Designing a minibinder for the PCI domain of Arabidopsis thaliana SAC3 family protein B

Target sequence: NIEQMNKTSVELFQMYDDHRKKGITVPTEKEFRGYYALLKLDKHPGYKVEPSELSLDLANMTPEIRQTSEVLFARNVARACRTGNFIAFFRLARKASYLQACLMHAHFSKLRTQALASLHSGLQINQGLPVSDMSNWIGMEEEDIEALLEYHGFSIKVFEEPYMVKNDLFLHADKDYKTKCSKLVHMKK

Starting binder: MTEKQKELLAIFAKIVEEDEDITMEEFIKKVRSNPEARKLREELGGGYVTEFGLRFYANYANGELEKYDSDEELIEALESQSDN

Folding the sequences together gives this model.
């Protein structure tokens, strides 16, 4: 559970600090700091990622650890979440290592709900977007994206290709559509 | 490549420069309500402007615009990402 994980991370971070007092940087600190940040991206229900815990984690790192590729990657993912930039989030998931992608996968359903809610708020009624673009943007290529779109109240209309079309109501704003596995993540094995 | 796409990029750039912390939802809404963009929406289509704007925002927030040396290169890249 989250409480148990928080206790374990506190003990580990203390170990890193104790070694640093002796002039030793533990080789795995950069990886764990990055992985933990990815695991804890969304601490509040709703659209926005709460940044306070990541800011505290960053302040407790040395500048050298903060500048590692692992920590910078996690910071980029957190920024995408904070701004609602779901396109950047799933681009980062494509570039991620398998373990990084697995940790990000815990957030896919919430991010997809947030992405669709944001589009619904910003699109004009009857405005459509190509389903193929949406599949790319939320990392659901070769998955049943139309079920997700219809679940949230979008209509699918076919012209030269399928389009998702905004209706009056965005459905299930507080209940994410569950998917079983992600092809984006599974392909990294 | 048209001058209309260049005008649209200038509008998008101004929006993000005025609010460095703008979210994607806020950006879409500002583009939709922008009076300078109104003519362009009528000429290019509201769907096109929204799709072009989403791709601009994603590349801007990710820092990827730095790899394009001209508006023409950026426009071509943003449009090619809409493949069917």

All structures and binding changes described here are computed predictions, not experimental observations.

1. Binder Arg32 hydrogen-bonds to the backbone of target Leu123 and lies near Lys166, while binder Asn62 grazes target Ala88. After R32N and N62E, how does binding compare with the start? It is predicted to be far better, and this mutant becomes the incumbent. Asn32 bonds to the backbone of target Gly122, and Glu62 rests against Ala88. Removing a positive charge near Lys166 may help, though neither edit is tested alone.

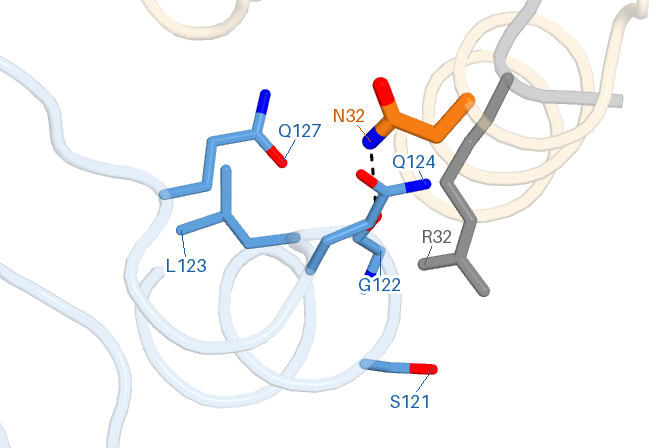
R32N near target Gly122, Leu123 and Gln124, with the old side chain gray, the new one orange and target residues blue. Throughout, dashed lines are the polar contacts of just the one model drawn; only those that persist from model to model count as bonds in the text.

2. Binder Glu62 touches target Ala88, and binder Asp83 forms a salt bridge with target Arg91. Do E62P and D83Y improve binding? No, predicted binding falls. Pro62 only brushes target Arg79, and Tyr83 reaches Arg91 through its backbone. The lost charge pair and a proline within a helix are both plausible costs.

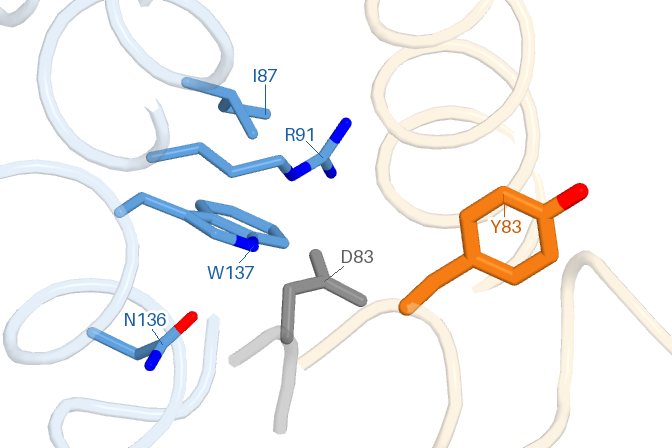
D83Y beside target Arg91 and Asn136.

3. Binder Arg55 pairs with target Asp133 and leans on Trp137, while binder Asp83 pairs with target Arg91. Would you expect R55P and D83N to destabilise the complex? Yes, it is predicted to be greatly destabilised, and no reliable binding arrangement emerges. The edits remove the charges behind both salt bridges, and proline probably disrupts the binder's fourth helix.

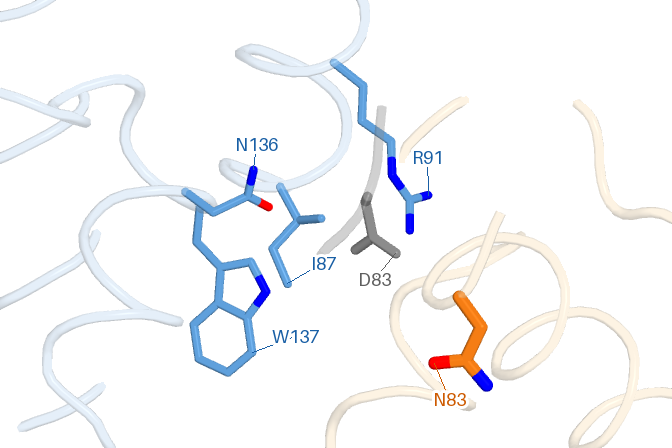
D83N laid onto the earlier pose, near target Arg91 and Asn136.

4. Binder Arg38 has no lasting target contact, and the backbone of binder Ala61 hydrogen-bonds to target Arg79. After R38S and A61V, how does the mutant compare with the incumbent? Its modelled binding is far worse. Ser38 also lacks a steady partner, while Val61 meets target Thr83 and loses the hydrogen bond. Valine, bulkier and less suited to a helix, is the likelier cause.

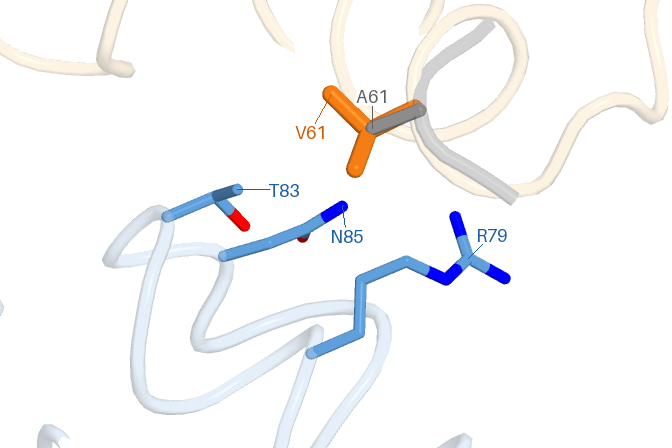
A61V among target Arg79, Thr83 and Asn85.

5. Binder Met24 shares a backbone hydrogen bond with target Thr83 and nestles against Asn85, Phe86 and Ile87. Binder Ile28 covers target Gly122. Do M24F and I28L strengthen binding? No, computed binding is much weaker, and the binder cannot be placed with confidence. Both replacements are hydrophobic, which suggests that shape matters at one or both sites.

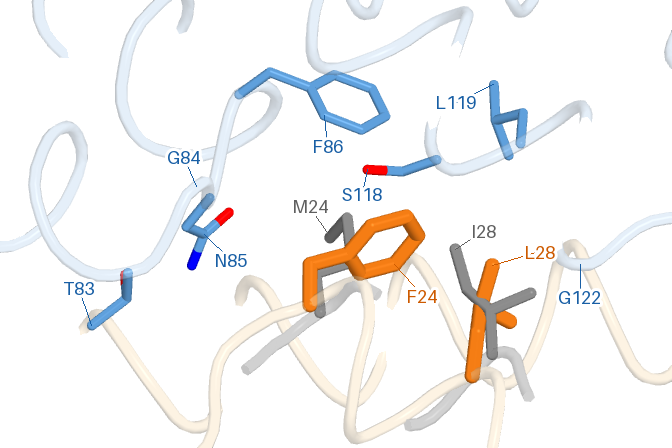
M24F and I28L with target Asn85, Phe86 and Gly122.

6. Binder Ala58 sits against target Ile87, and binder Gln81 skims target Asp133. Should A58Q and Q81R destabilise the complex? Yes, a large loss of stability is predicted. Gln58 still meets Ile87, and Arg81 gains salt bridges to target Asp133 and Glu161, although binder Lys29 leaves target Ser121. These contacts do not explain so large a loss, but glutamine may crowd position 58.

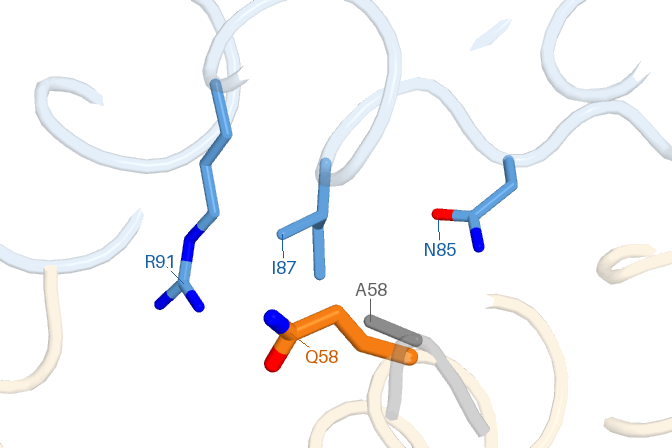
A58Q beside target Asn85, Ile87 and Arg91.

7. Binder Gly47 lightly contacts target Gln127 through Leu129, and binder Ala58 touches target Ile87. Following G47Y and A58S, how does binding compare? It is predicted to be worse. Tyr47 reaches target Pro130 and Tyr163, and Ser58 adds a hydrogen bond to target Arg91. The added contacts leave the decline unexplained, though a polar group may again sit poorly beside Ile87.

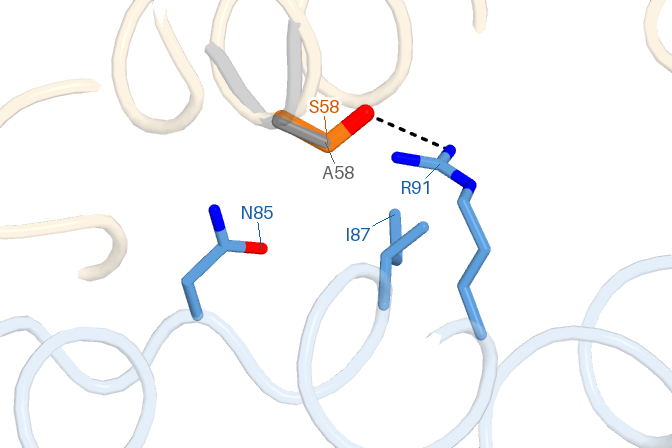
A58S next to target Ile87 and Arg91.

8. Binder Glu51 lies on target Pro130 and Trp137, near the similarly charged Asp133. Binder Ala61 has its backbone bond to target Arg79. Do E51Q and A61I make binding tighter? No, it is expected to weaken. Gln51 removes the repulsion but loses Trp137, while Ile61 trades the Arg79 bond for contact with target Asn85. Despite new contacts elsewhere, bulk at position 61 may outweigh any relief.

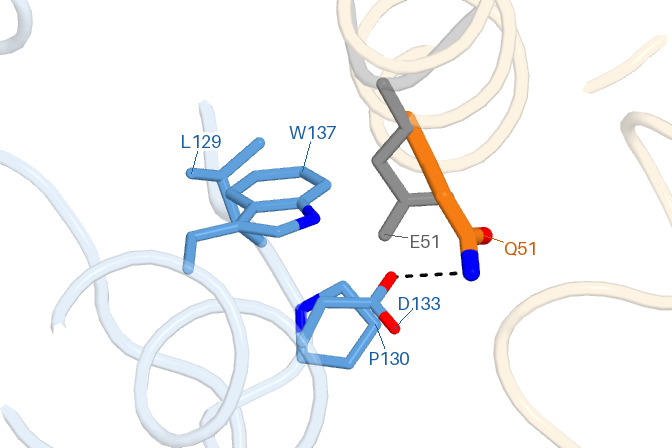
E51Q near target Pro130, Asp133 and Trp137.

9. Binder Met24 covers target Asn85 through Ile87, and binder Leu54 fits against target Leu119 and Trp137. Would M24R and L54M destabilise the complex? Yes, severely, according to the prediction. No dependable pose is found. A charge at one largely nonpolar patch and a more flexible chain at the other could both loosen the fit.

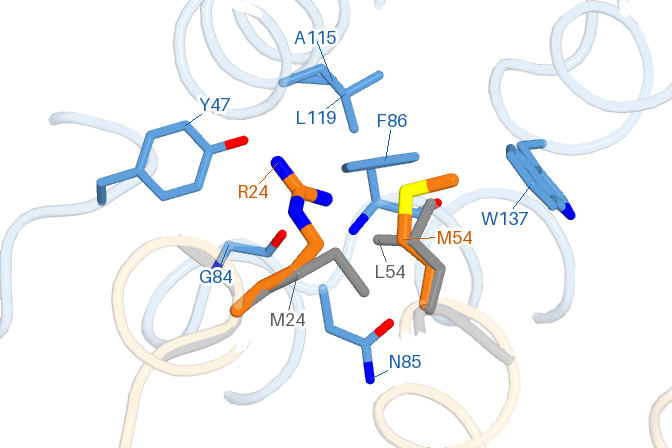
M24R and L54M laid onto the earlier pose, with target Phe86, Leu119 and Trp137.

10. Binder Glu51 still sits near the negative target Asp133, and binder Ala61 still bonds to target Arg79. After E51K and A61G, how does the mutant compare? It is predicted to bind better and becomes the incumbent. Lys51 forms a salt bridge with Asp133 and keeps contact with target Trp137. Gly61 only grazes target Arg79 and Asn85, but binder Glu62 gains a salt bridge to target Arg91. Turning repulsion into attraction probably helps, and glycine may contribute by letting its neighbour settle.

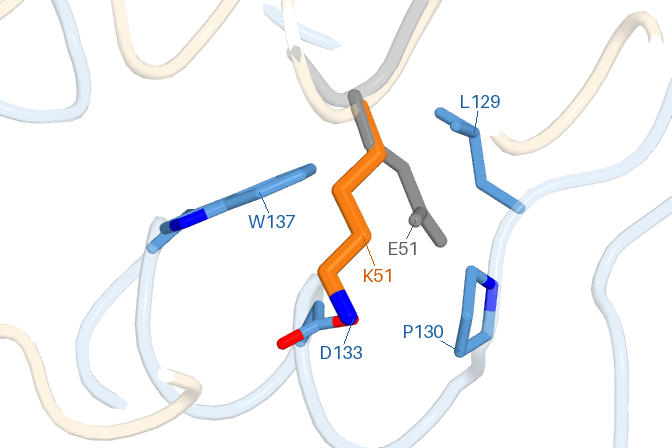
E51K beside target Asp133 and Trp137.

11. The backbone of binder Gly46 hydrogen-bonds to target Gln127, and binder Asn59 just reaches target Arg91. Do G46L and N59E improve binding? No, modelled binding drops sharply, leaving no trustworthy pose. Leucine may obstruct the close approach that glycine allows, though Glu59 could share the blame.

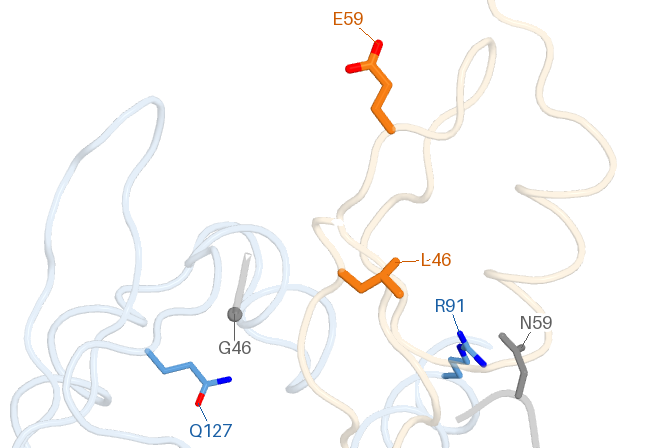
N59E and G46L with target Arg91 and Gln127.

12. Binder Lys51 pairs with target Asp133, and binder Tyr57 rests on target Asn85. Would you expect K51Y and Y57A to destabilise the complex? Yes, its computed stability falls. Tyr51 touches Asp133 and Trp137 without a salt bridge, Ala57 scarcely reaches Asn85, and binder Met24 loses target Ile87. Both lost charge and thinner packing probably matter.

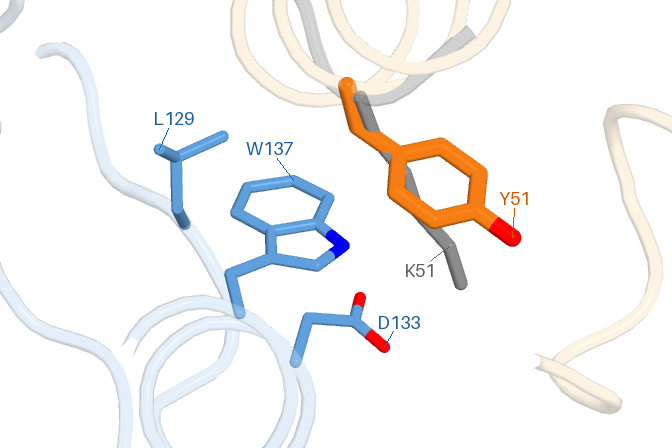
K51Y near target Leu129, Asp133 and Trp137.

13. Binder Lys51 and Arg55 both form salt bridges with target Asp133. Following K51E and R55K, how does binding compare with the incumbent? It is predicted to be worse. Both new residues touch target Trp137, but neither pairs with Asp133, and Glu51 brings back the like charge. Poorer charge matching is the likely reason.

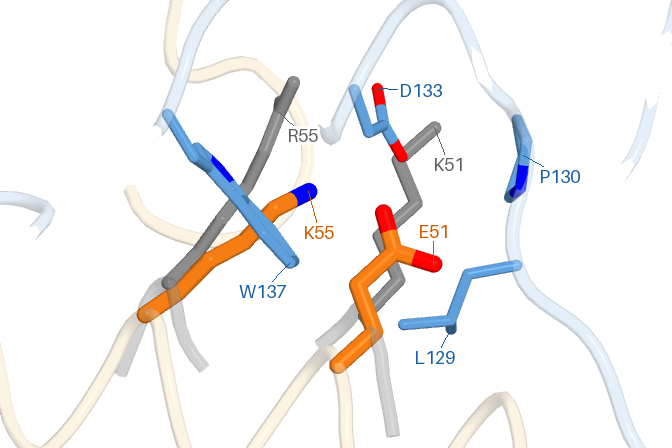
K51E and R55K beside target Asp133 and Trp137.

14. Binder Met24 lies across target Asn85 through Ile87, while binder Glu25 touches target Ser118 and hydrogen-bonds to Ser121. Do M24R and E25N raise affinity? No, predicted affinity is far lower. Arg24 gains hydrogen bonds to target Gly84, Gln114 and Ser118 but leaves Asn85 and Ile87. Asn25 loses Ser121, and binder Ile28 and Asn32 lose target Gly122. The new polar bonds apparently cannot replace the second helix's original fit.

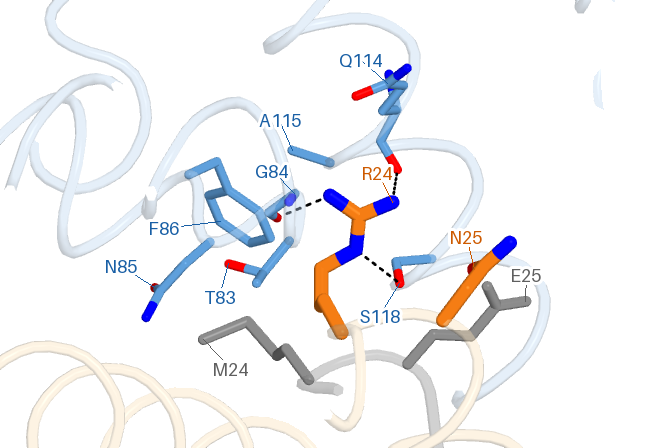
M24R and E25N among target Gly84, Phe86, Gln114 and Ser118.

15. Binder Gly46 bonds through its backbone to target Gln127, and binder Lys51 pairs with target Asp133. Should G46N and K51Y destabilise the complex? Yes, it is expected to be less stable. Asn46 only brushes Gln127, while Tyr51 spreads over target Leu129, Pro130, Asp133 and Trp137. Broader packing seems not to repay the lost hydrogen bond and salt bridge.

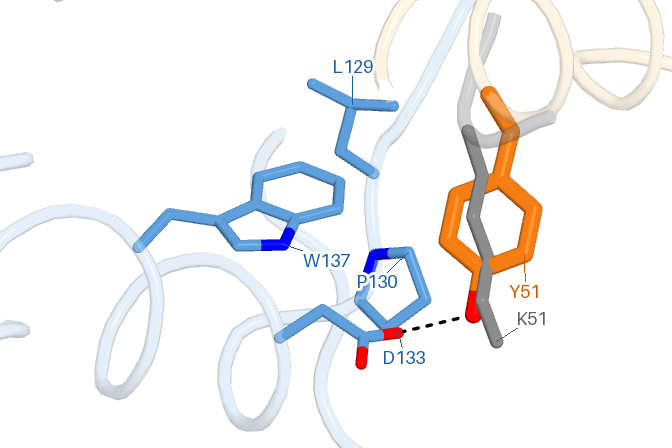
K51Y with target Leu129, Pro130, Asp133 and Trp137.

16. Binder Leu54 sits against target Leu119 and Trp137, and binder Asp83 now only skims target Asn136. After L54F and D83A, how does the mutant compare? Its computed binding is far worse, with no convincing placement on the target. Because Asp83 makes so little contact, an oversized ring at position 54 is the stronger suspect.

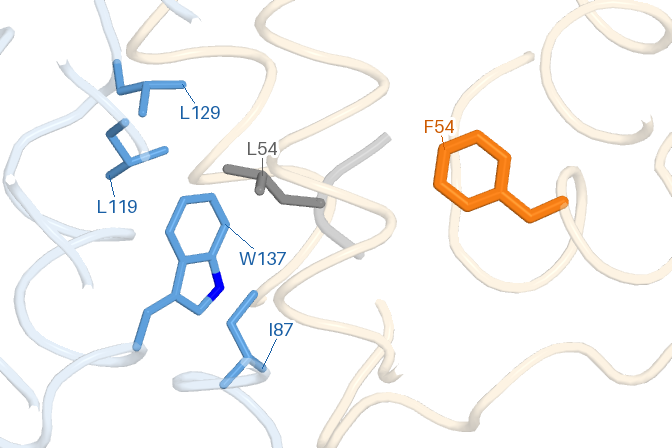
L54F laid onto the earlier pose, near target Leu119 and Trp137.

17. Binder Lys51 and Arg55 each offer a positive charge to target Asp133. Do K51L and R55D improve binding? No, it is predicted to be much worse. The binder shifts, with Leu51 against target Pro130, Asp133 and Trp137 and Asp55 paired with target Arg91. Binder Leu65 reaches target Asn76 and Arg79, while binder Glu62 leaves target Ala88. Losing both bridges to Asp133 probably outweighs the new contacts.

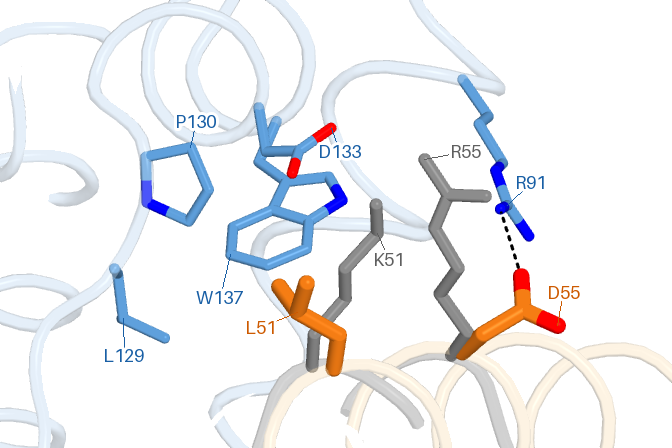
K51L and R55D with target Arg91, Asp133 and Trp137.

The best design is mutant 10, which carries R32N, E51K, A61G and N62E and is predicted to bind far better than the start.

Final binder: MTEKQKELLAIFAKIVEEDEDITMEEFIKKVNSNPEARKLREELGGGYVTKFGLRFYANYGEGELEKYDSDEELIEALESQSDN

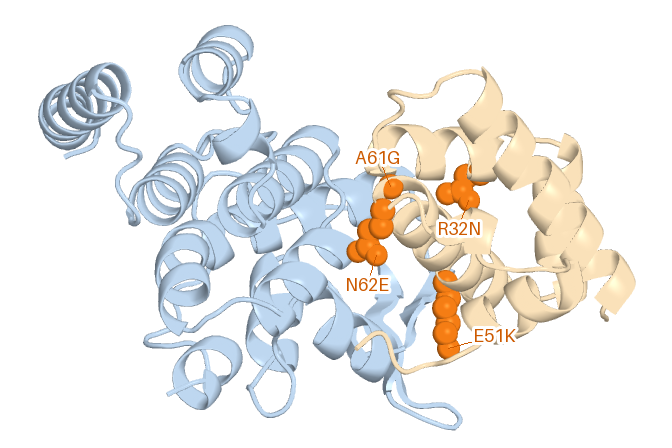
The final complex, with the target pale blue, the binder pale orange and side chains that differ from the start as orange spheres.

The predictions favor a binder whose second and fourth helices combine fitted hydrophobic residues with complementary charges. Since the edits come in pairs, preferences at single positions remain inferences. Binder Met24 suits target Phe86 and Ile87, binder Ile28 suits target Gly122, and binder Leu54 suits target Leu119 and Trp137. Target Asp133 calls for positive partners, Lys51 and Arg55, while target Arg91 is matched by binder Glu62. Around these, binder Glu25, Asn32 and Thr50 hydrogen-bond to target Ser121, Gly122 and Gln127 respectively, and binder Tyr57 covers target Asn85.

The predictions also favor small residues at binder positions 46 (glycine), 58 (alanine) and 61 (glycine or alanine). They argue against proline within the fourth helix, acidic residues facing target Asp133, aromatic rings at binder positions 24 and 54, and arginine at 24. Extra contacts are not expected to help when they come at the cost of these interactions.